The target is a DUF6894 domain-containing protein from the Rhizobium/Agrobacterium group.

Target sequence: MSSFQFRFWDRDGAVATDEIYEFRDLFAAVDEAKLVLAEMVLDGIPAKSGDVMAVEVVNADGVIAAKVGLTLSVDYPSA

Starting nanobody (VHH): EVQLVESGGGLVQAGGSLRLSCVASGINSRMYAAAWYRQPPGNERDWVATIMVSYIEYADSVKGRFTVSRDNAKNTLYLQMNSLEPEDTATYYCWDKIRQIWGQGTLVTVSS

Structure prediction before any mutation:
């Protein structure tokens, strides 16, 4: 088991939980971060083209070990 | 604005069970990083359980007796409390870690 923290990023800023989460490894923590990111999309974030959101996975040494992100894009070809 | 409302508290005999609910209301009110806390009479608020999407963790004092779950269709967090003891007596609060808001609390009293 390894300890991680999460930072949630959207257009309104970053929210870090001060809670430490225990996962088997970094890949398990990244998998949870992906699920959280999907829930953020379902909550109506991101909303417009160019919007960015991410979940940063921070290890026990305080280093960002992964950033799981997405950018919404809307392309209107041949307009 | 998002509001959290806990319910399901009450008086129960030791060894009994209760299920608490925390309903999030308002636009964009999905709870994808949340926790349950409790405040025993005359004491500080203590952590009980944490839930994200698939991640769940419990305080040692409730592990094996309490279960946290979520119903996304109802935007509701649950705390199933089994094998209740008098020391579980407290006001129980849900906490949305993303929006940093507390519910109003629901009182649980466990009689011996």
């Amino acid at each position: 088991m390894s300890s991680f923290q999460f930072r949630f990023w959207d257009r309104d800023g970053a929210v870090a939980t001060d809670e430490i989460y225990e996962f088997r490894d970094l890949f398990a923590a990244v998998d949870e971060a992906k699920l959280v990111l999907a829930e953020m999309v379902l909550d109506g974030i991101p909303a417009k083209s160019g919007d960015v959101m991410a979940v940063e996975v921070v290890n026990a040494d305080g280093v960002i070990a992964a950033k799981v992100g997405l950018t919404l894009s809307v392309d209107y070809p041949s307009a | 604005e998002v509001q959290l409302v806990e319910s399901g508290g009450g008086l129960v005999q030791a060894g009994g069970s209760l299920r608490l609910s925390c309903v999030a209301s308002g636009i964009n009110s999905r709870m994808y990083a949340a926790a349950w806390y409790r405040q025993p009479p005359g004491n500080e608020r203590d952590w009980v359980a944490t839930i994200m999407v698939s991640y769940i963790e419990y305080a040692d004092s409730v592990k094996g007796r309490f279960t946290v779950s979520r119903d996304n269709a109802k935007n509701t967090l649950y705390l199933q409390m089994n094998s209740l003891e008098p020391e579980d007596t407290a006001t129980y609060y849900c906490w949305d870690k993303i929006r940093q808001i507390w519910g109003q609390g629901t009182l649980v009293t466990v009689s011996s």

The site spans a target helix, which carries acidic Glu32, Glu39 and Asp43 among nonpolar Leu35, Val36 and Met40, and neighboring strands bearing Phe6, Phe8, Tyr21 and Phe23. At the start, the binder's CDR1 lies near target Asp43, CDR2 sits around Glu32 and Tyr21, and CDR3 reaches Phe8, Glu19 and Asp43.

Residues are numbered sequentially along each chain, not by an antibody scheme. Each candidate is compared with the template, the best design so far. All structures and outcomes here are computed, and none is measured.

## Candidate 1

p.Asn28Tyr/p.Tyr32Trp/p.Ser54Gly/p.Arg99Met is predicted to be deleterious. In the template, binder Tyr32 lies along the target helix, Ser54 hydrogen-bonds to target Glu32, and Asn28 and Arg99 meet target Asp43, the arginine through a salt bridge. Losing the serine hydroxyl and the arginine charge may cost polar anchoring, but the candidate cannot be placed reliably, so the cause stays open.

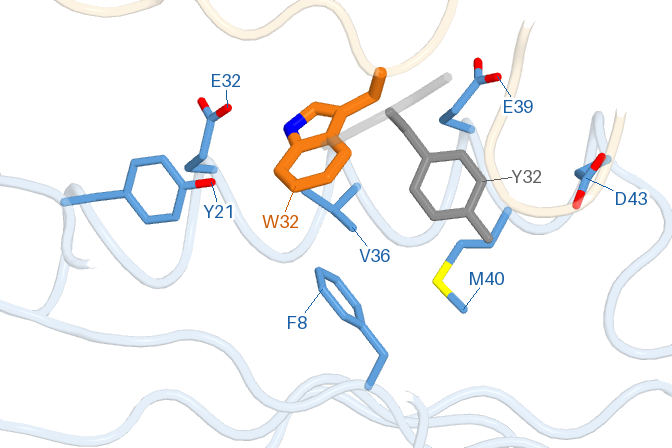
Binder p.Tyr32Trp, with the old side chain gray, the new one orange, and target residues including Val36, Glu39, Met40 and Asp43 blue. Only one of the repeated predictions is pictured each time, with dashes for its possible hydrogen bonds; the text follows the consensus of the predictions, so the two can differ.

## Candidate 2

p.Ser54Leu is predicted to be neutral, and the template stays. Binder Leu54 keeps the backbone hydrogen bond to target Glu32 and exchanges the side-chain one for contact with target Leu35. The nonpolar gain plausibly offsets the polar loss.

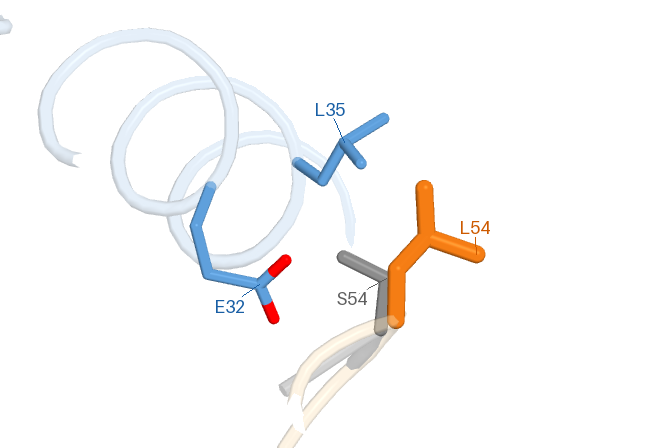
Binder p.Ser54Leu beside target Glu32 and Leu35.

## Candidate 3

p.Arg30Val/p.Tyr32Ser/p.Ser54Arg/p.Ile98Glu is computed to be strongly unfavorable. No dependable binding geometry emerges. The substitutions remove binder Arg30's salt bridge to target Glu39, take Tyr32's ring off the helix, replace Ser54's hydroxyl with a long side chain, and put a charge where Ile98 meets target Phe8. Any of these could contribute.

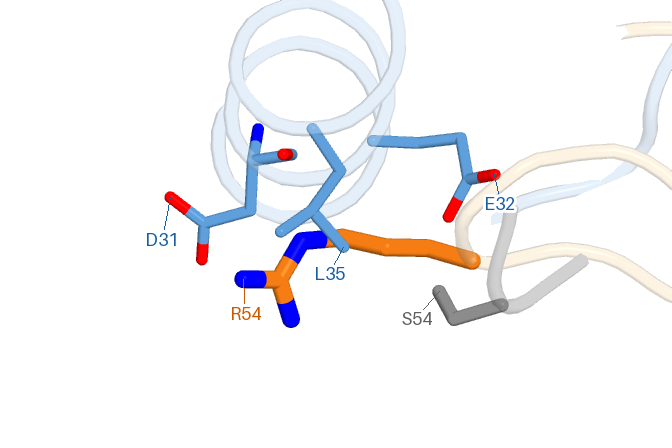
Binder p.Ser54Arg, laid onto the template's pose, near target Asp31, Glu32 and Leu35.

## Candidate 4

For p.Arg30Trp/p.Tyr55Leu/p.Glu57Arg/p.Arg99Phe, the predicted effect is deleterious. The template's Arg30 and Arg99 pair with target Glu39 and Asp43, its Tyr55 rests against target Tyr21 and Phe23, and its Glu57 only grazes target Ile20. Giving up salt bridges and an aromatic ring together may be costly, though the new arrangement is too uncertain to interpret.

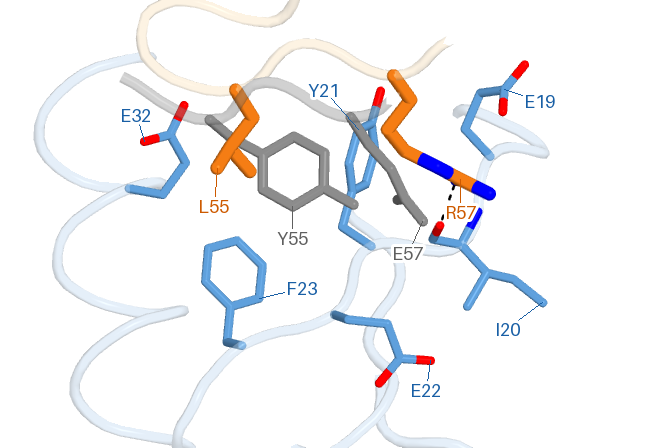
Binder p.Tyr55Leu/p.Glu57Arg with target Glu19 through Phe23 and Glu32.

## Candidate 5

p.Ser54Thr/p.Tyr55Phe/p.Ile56Thr/p.Lys97Glu is predicted to be beneficial and becomes the template. Binder Thr54 retains serine's hydrogen bonds to target Glu32 and, with its extra methyl group, also reaches Leu35. Binder Phe55 loses the hydroxyl's bond to the target Glu22 backbone but stays against Tyr21 and Phe23. Thr56 makes no lasting contact.

Binder Glu97 trades a salt bridge with target Glu19 for a hydrogen bond to Thr17, leaving like charges close together. Elsewhere, binder Thr50 and Glu57 gain contact with target Tyr21 and Glu22, respectively. A closer CDR2 fit may outweigh the repulsion, but no substitution is isolated.

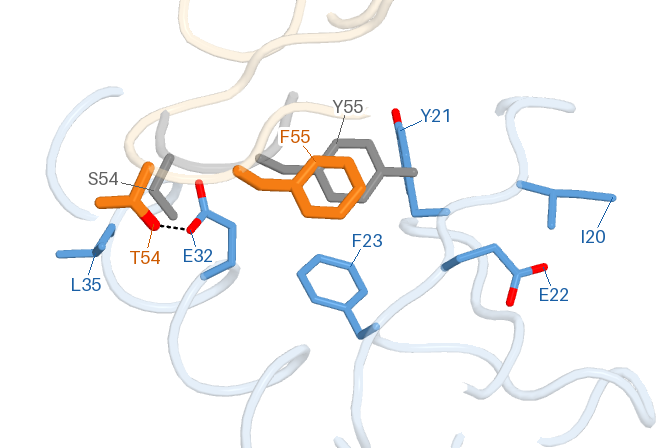
Binder p.Ser54Thr/p.Tyr55Phe among target Tyr21, Glu22, Phe23, Glu32 and Leu35.

## Candidate 6

p.Arg30Ser/p.Met52Trp/p.Val53Phe/p.Glu97Phe is computed to be highly unfavorable. In the template, binder Met52 fits among target Phe6, Tyr21, Glu32 and Val36, while binder Val53 sits against Leu35 and Val36. Large rings may overcrowd this area, and the other substitutions remove polar partners of target Glu39 and Thr17. Without a trustworthy modelled complex, both explanations remain tentative.

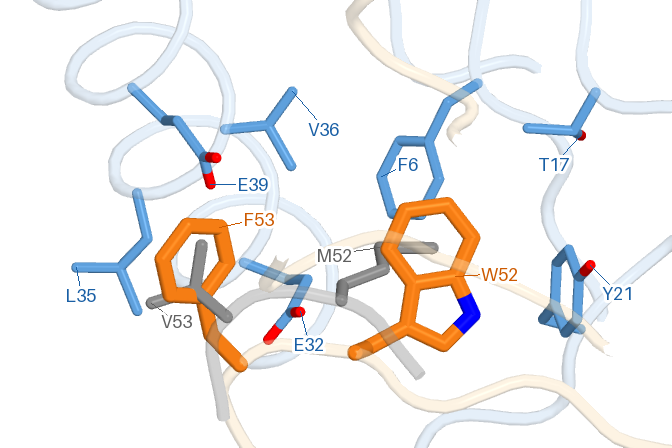
Binder p.Met52Trp/p.Val53Phe near target Phe6, Tyr21, Leu35 and Val36.

## Candidate 7

p.Glu57Gln is computed to be favorable and is carried forward. Binder Gln57 keeps the hydrogen bond to the target Glu22 backbone and adds one to the Ile20 backbone. An amide can both donate and accept hydrogen bonds and brings no negative charge, which probably suits this acidic stretch. Farther off, binder Arg30 and Arg70 gain salt bridges with target Asp43 and Glu39, while some other CDR1 contacts lapse.

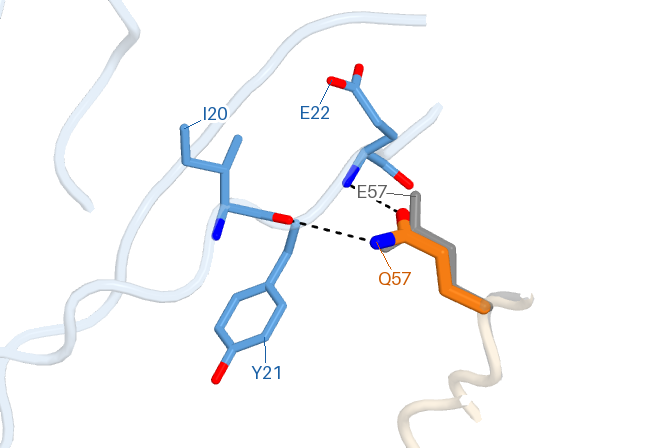
Binder p.Glu57Gln alongside target Ile20, Tyr21 and Glu22.

## Candidate 8

The prediction for p.Asn28Thr/p.Arg30His/p.Tyr32Trp/p.Glu97Ile is neutral, so it is not adopted. Binder Thr28 remains peripheral, and His30 replaces the salt bridge to target Asp43 with hydrogen bonds. Binder Trp32 still engages target Glu39 and Asp43 but leaves Met40. Binder Ile97 sheds both the repulsion with target Glu19 and the hydrogen bond to Thr17. These changes and shifting framework contacts may roughly cancel.

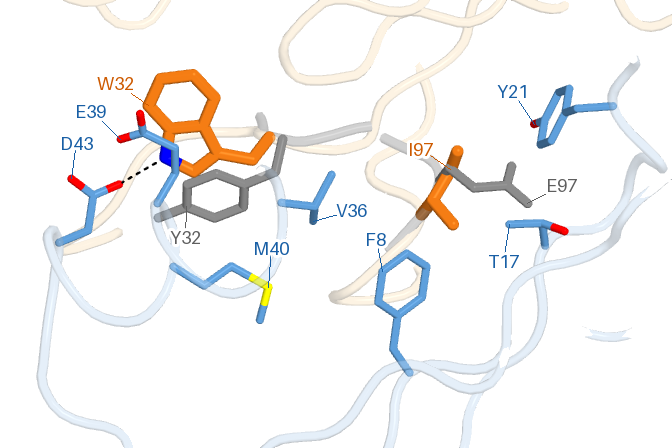
Binder p.Tyr32Trp/p.Glu97Ile with target residues including Thr17, Glu39, Met40 and Asp43.

## Candidate 9

p.Thr50Ile is predicted to be deleterious. Binder Ile50 touches target Glu19 and Tyr21 but cannot form threonine's hydrogen bond to Glu19. The position appears to need a hydroxyl more than added nonpolar bulk, although contacts also shift elsewhere.

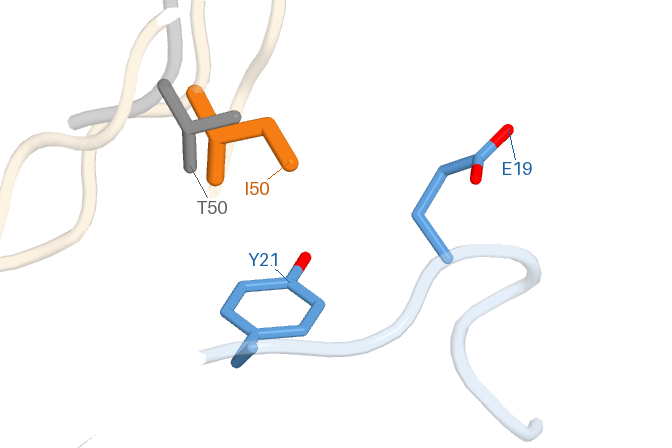
Binder p.Thr50Ile facing target Glu19 and Tyr21.

## Candidate 10

With p.Ile98Leu, the computed effect is neutral and the template is unchanged. Either isomer contacts target Phe8 and Met40, suggesting that this nonpolar patch is indifferent to where the side chain branches.

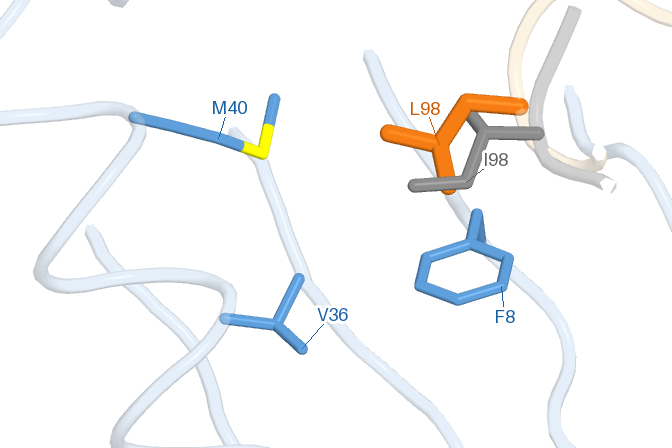
Binder p.Ile98Leu near target Phe8, Val36 and Met40.

## Candidate 11

p.Val53Ile/p.Thr54Leu/p.Phe55Tyr/p.Ile98Phe is computed to be unfavorable. Binder Ile53 and Phe98 add bulk without finding new partners. Leu54 swaps its side-chain hydrogen bond to target Glu32 for contact with Leu35. Binder Tyr55 bonds to the target Glu22 backbone, while binder Gln57 loses its bonds to that backbone and to Ile20's. That loss may matter, but it cannot be assigned to one substitution.

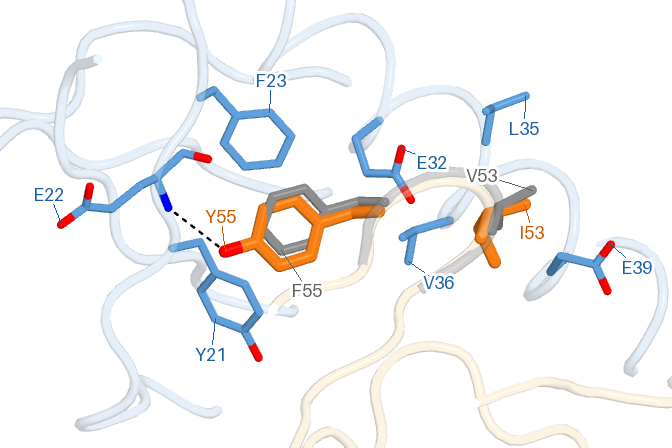
Binder p.Val53Ile/p.Phe55Tyr amid target Tyr21, Glu22, Phe23, Glu32, Leu35 and Val36.

## Candidate 12

p.Met52Glu is predicted to be severely deleterious. The binder no longer has a well-defined placement. Its Met52 normally nestles among target Phe6, Tyr21 and Val36, next to Glu32, so glutamate would probably bury a charge in nonpolar surroundings beside another acid.

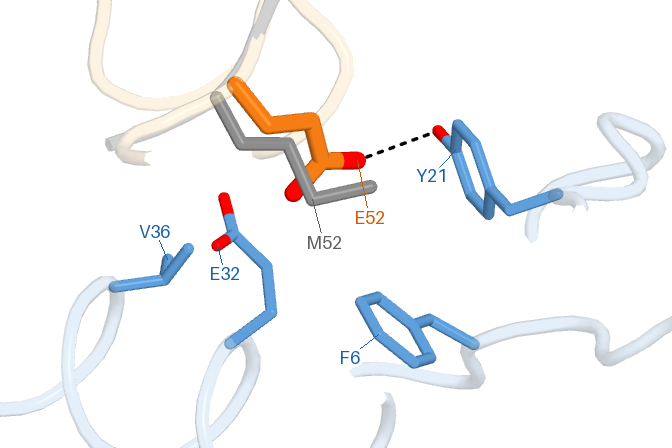
Binder p.Met52Glu with target Phe6, Tyr21, Glu32 and Val36.

## Candidate 13

For p.Gln57Arg, the computed result is strongly unfavorable. Binder Arg57 only brushes target Ile20 and Glu22, forfeiting glutamine's hydrogen bonds to their backbone, and CDR1 contacts rearrange around target Asp43. A positive charge looks attractive near Glu22, but side-chain length and hydrogen-bond geometry seem to count for more.

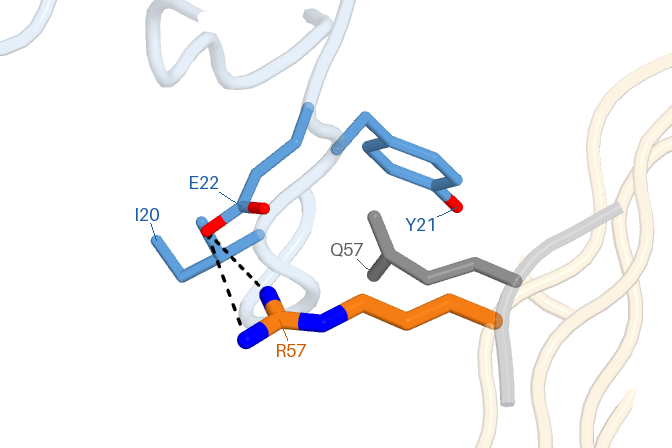
Binder p.Gln57Arg beside target Ile20, Tyr21 and Glu22.

## Candidate 14

p.Ser29Ala/p.Ala33Pro/p.Ala34Val/p.Phe55Tyr is predicted to be deleterious. Binder Ala29 and Val34 have no persistent target partners, Pro33 gains contact with target Phe8, and Tyr55 bonds to the target Glu22 backbone. However, binder Arg30 and Arg70 lose their salt bridges, and Gln57 its bond to target Ile20. The local gains do not explain the result, though a change in loop shape might.

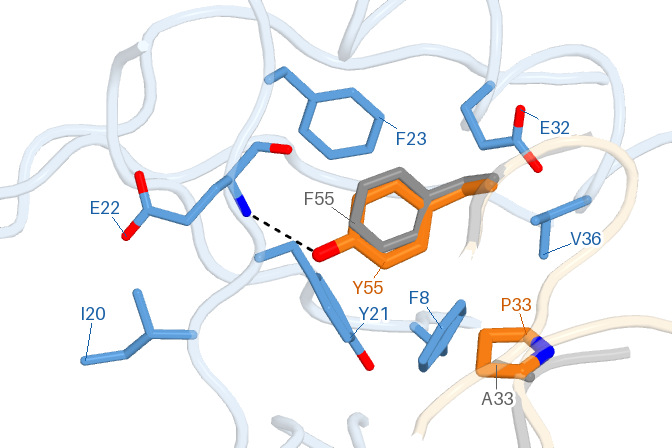
Binder p.Ala33Pro/p.Phe55Tyr with target residues including Phe8, Tyr21, Glu22 and Phe23.

## Candidate 15

p.Arg30Lys is predicted to be neutral and is not retained. Binder Lys30 preserves the salt bridge to target Asp43, so either positive side chain apparently serves, even though binder Gln57 loses some contacts.

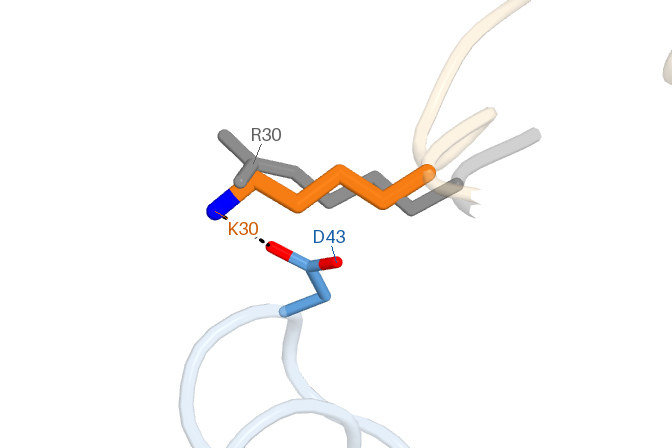
Binder p.Arg30Lys next to target Asp43.

## Candidate 16

p.Arg30Gly/p.Ala33Val/p.Ile98Leu/p.Gln100Lys is predicted to be beneficial and replaces the template. Binder Lys100 keeps glutamine's contact with target Val15, adding a hydrogen bond to the Ala16 backbone and a salt bridge with Asp18. Binder Val33 newly reaches target Phe8, while Leu98 stays on Phe8 but leaves Met40. Gly30 gives up the salt bridge to target Asp43. The gains around Asp18 and Phe8 plausibly outweigh the losses, though their shares cannot be separated.

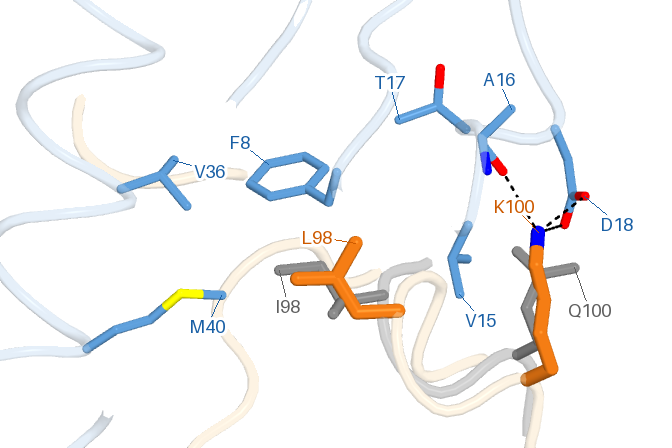
Binder p.Ile98Leu/p.Gln100Lys near target Phe8, Val15, Ala16, Asp18 and Met40.

## Candidate 17

The computed effect of p.Asn28Tyr is neutral, leaving the template in place. Binder Asn28 hardly reaches target Asp43, whereas Tyr28 leans on target Ile45. This contact at the rim seems to add little.

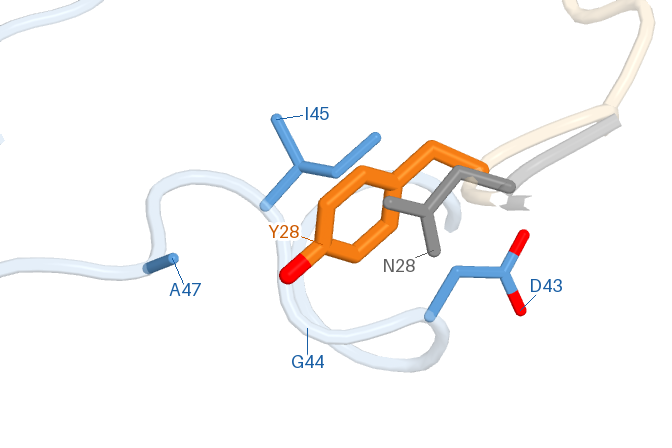
Binder p.Asn28Tyr near target Asp43, Gly44, Ile45 and Ala47.

## The resulting design

The overall best is candidate 16, which also carries the substitutions of candidates 5 and 7. It is computed to be far more favorable than the start, with a confidently predicted interface.

Final sequence: EVQLVESGGGLVQAGGSLRLSCVASGINSGMYVAAWYRQPPGNERDWVATIMVTFTQYADSVKGRFTVSRDNAKNTLYLQMNSLEPEDTATYYCWDELRKIWGQGTLVTVSS

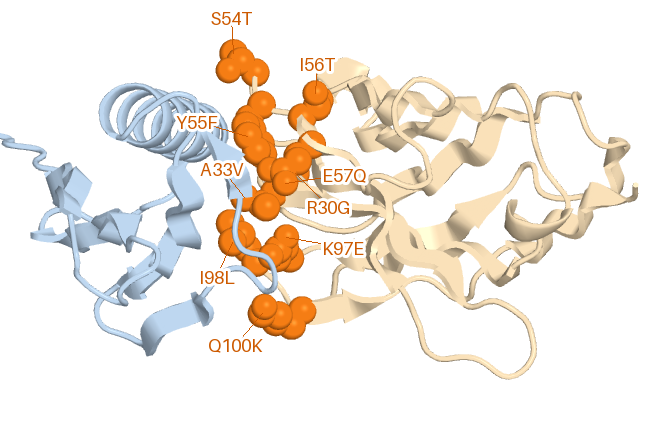
The whole final complex, with the target pale blue, the binder pale orange, and side chains that differ from the start as orange spheres.

The predictions favor an interface built on CDR2. Binder Met52 supplies a flexible nonpolar side chain against target Phe6 and Tyr21, Val53 a compact one against the helix, and Phe55 a ring beside target Tyr21 and Phe23. The backbone of binder positions 53 to 55 holds target Glu32, helped by Thr54's hydroxyl. On either side, uncharged hydrogen-bonding groups are preferred: threonine at binder position 50, and glutamine at 57 facing the target backbone.

Around this core, the favored design places binder Tyr32 along the helix, aliphatic Val33 and Leu98 on target Phe8, and Arg70 and Lys100 opposite target Glu39 and Asp18, though their individual contributions are not isolated. Binder positions 28 and 30 appear more tolerant.

The predictions argue against an acid at binder position 52, isoleucine in place of the hydroxyl-bearing Thr50, arginine at 57 and, less certainly, large rings at 52 and 53. Although the site is acidic, positive charge is expected to help only where it reaches a partner without displacing well-placed hydrogen bonds.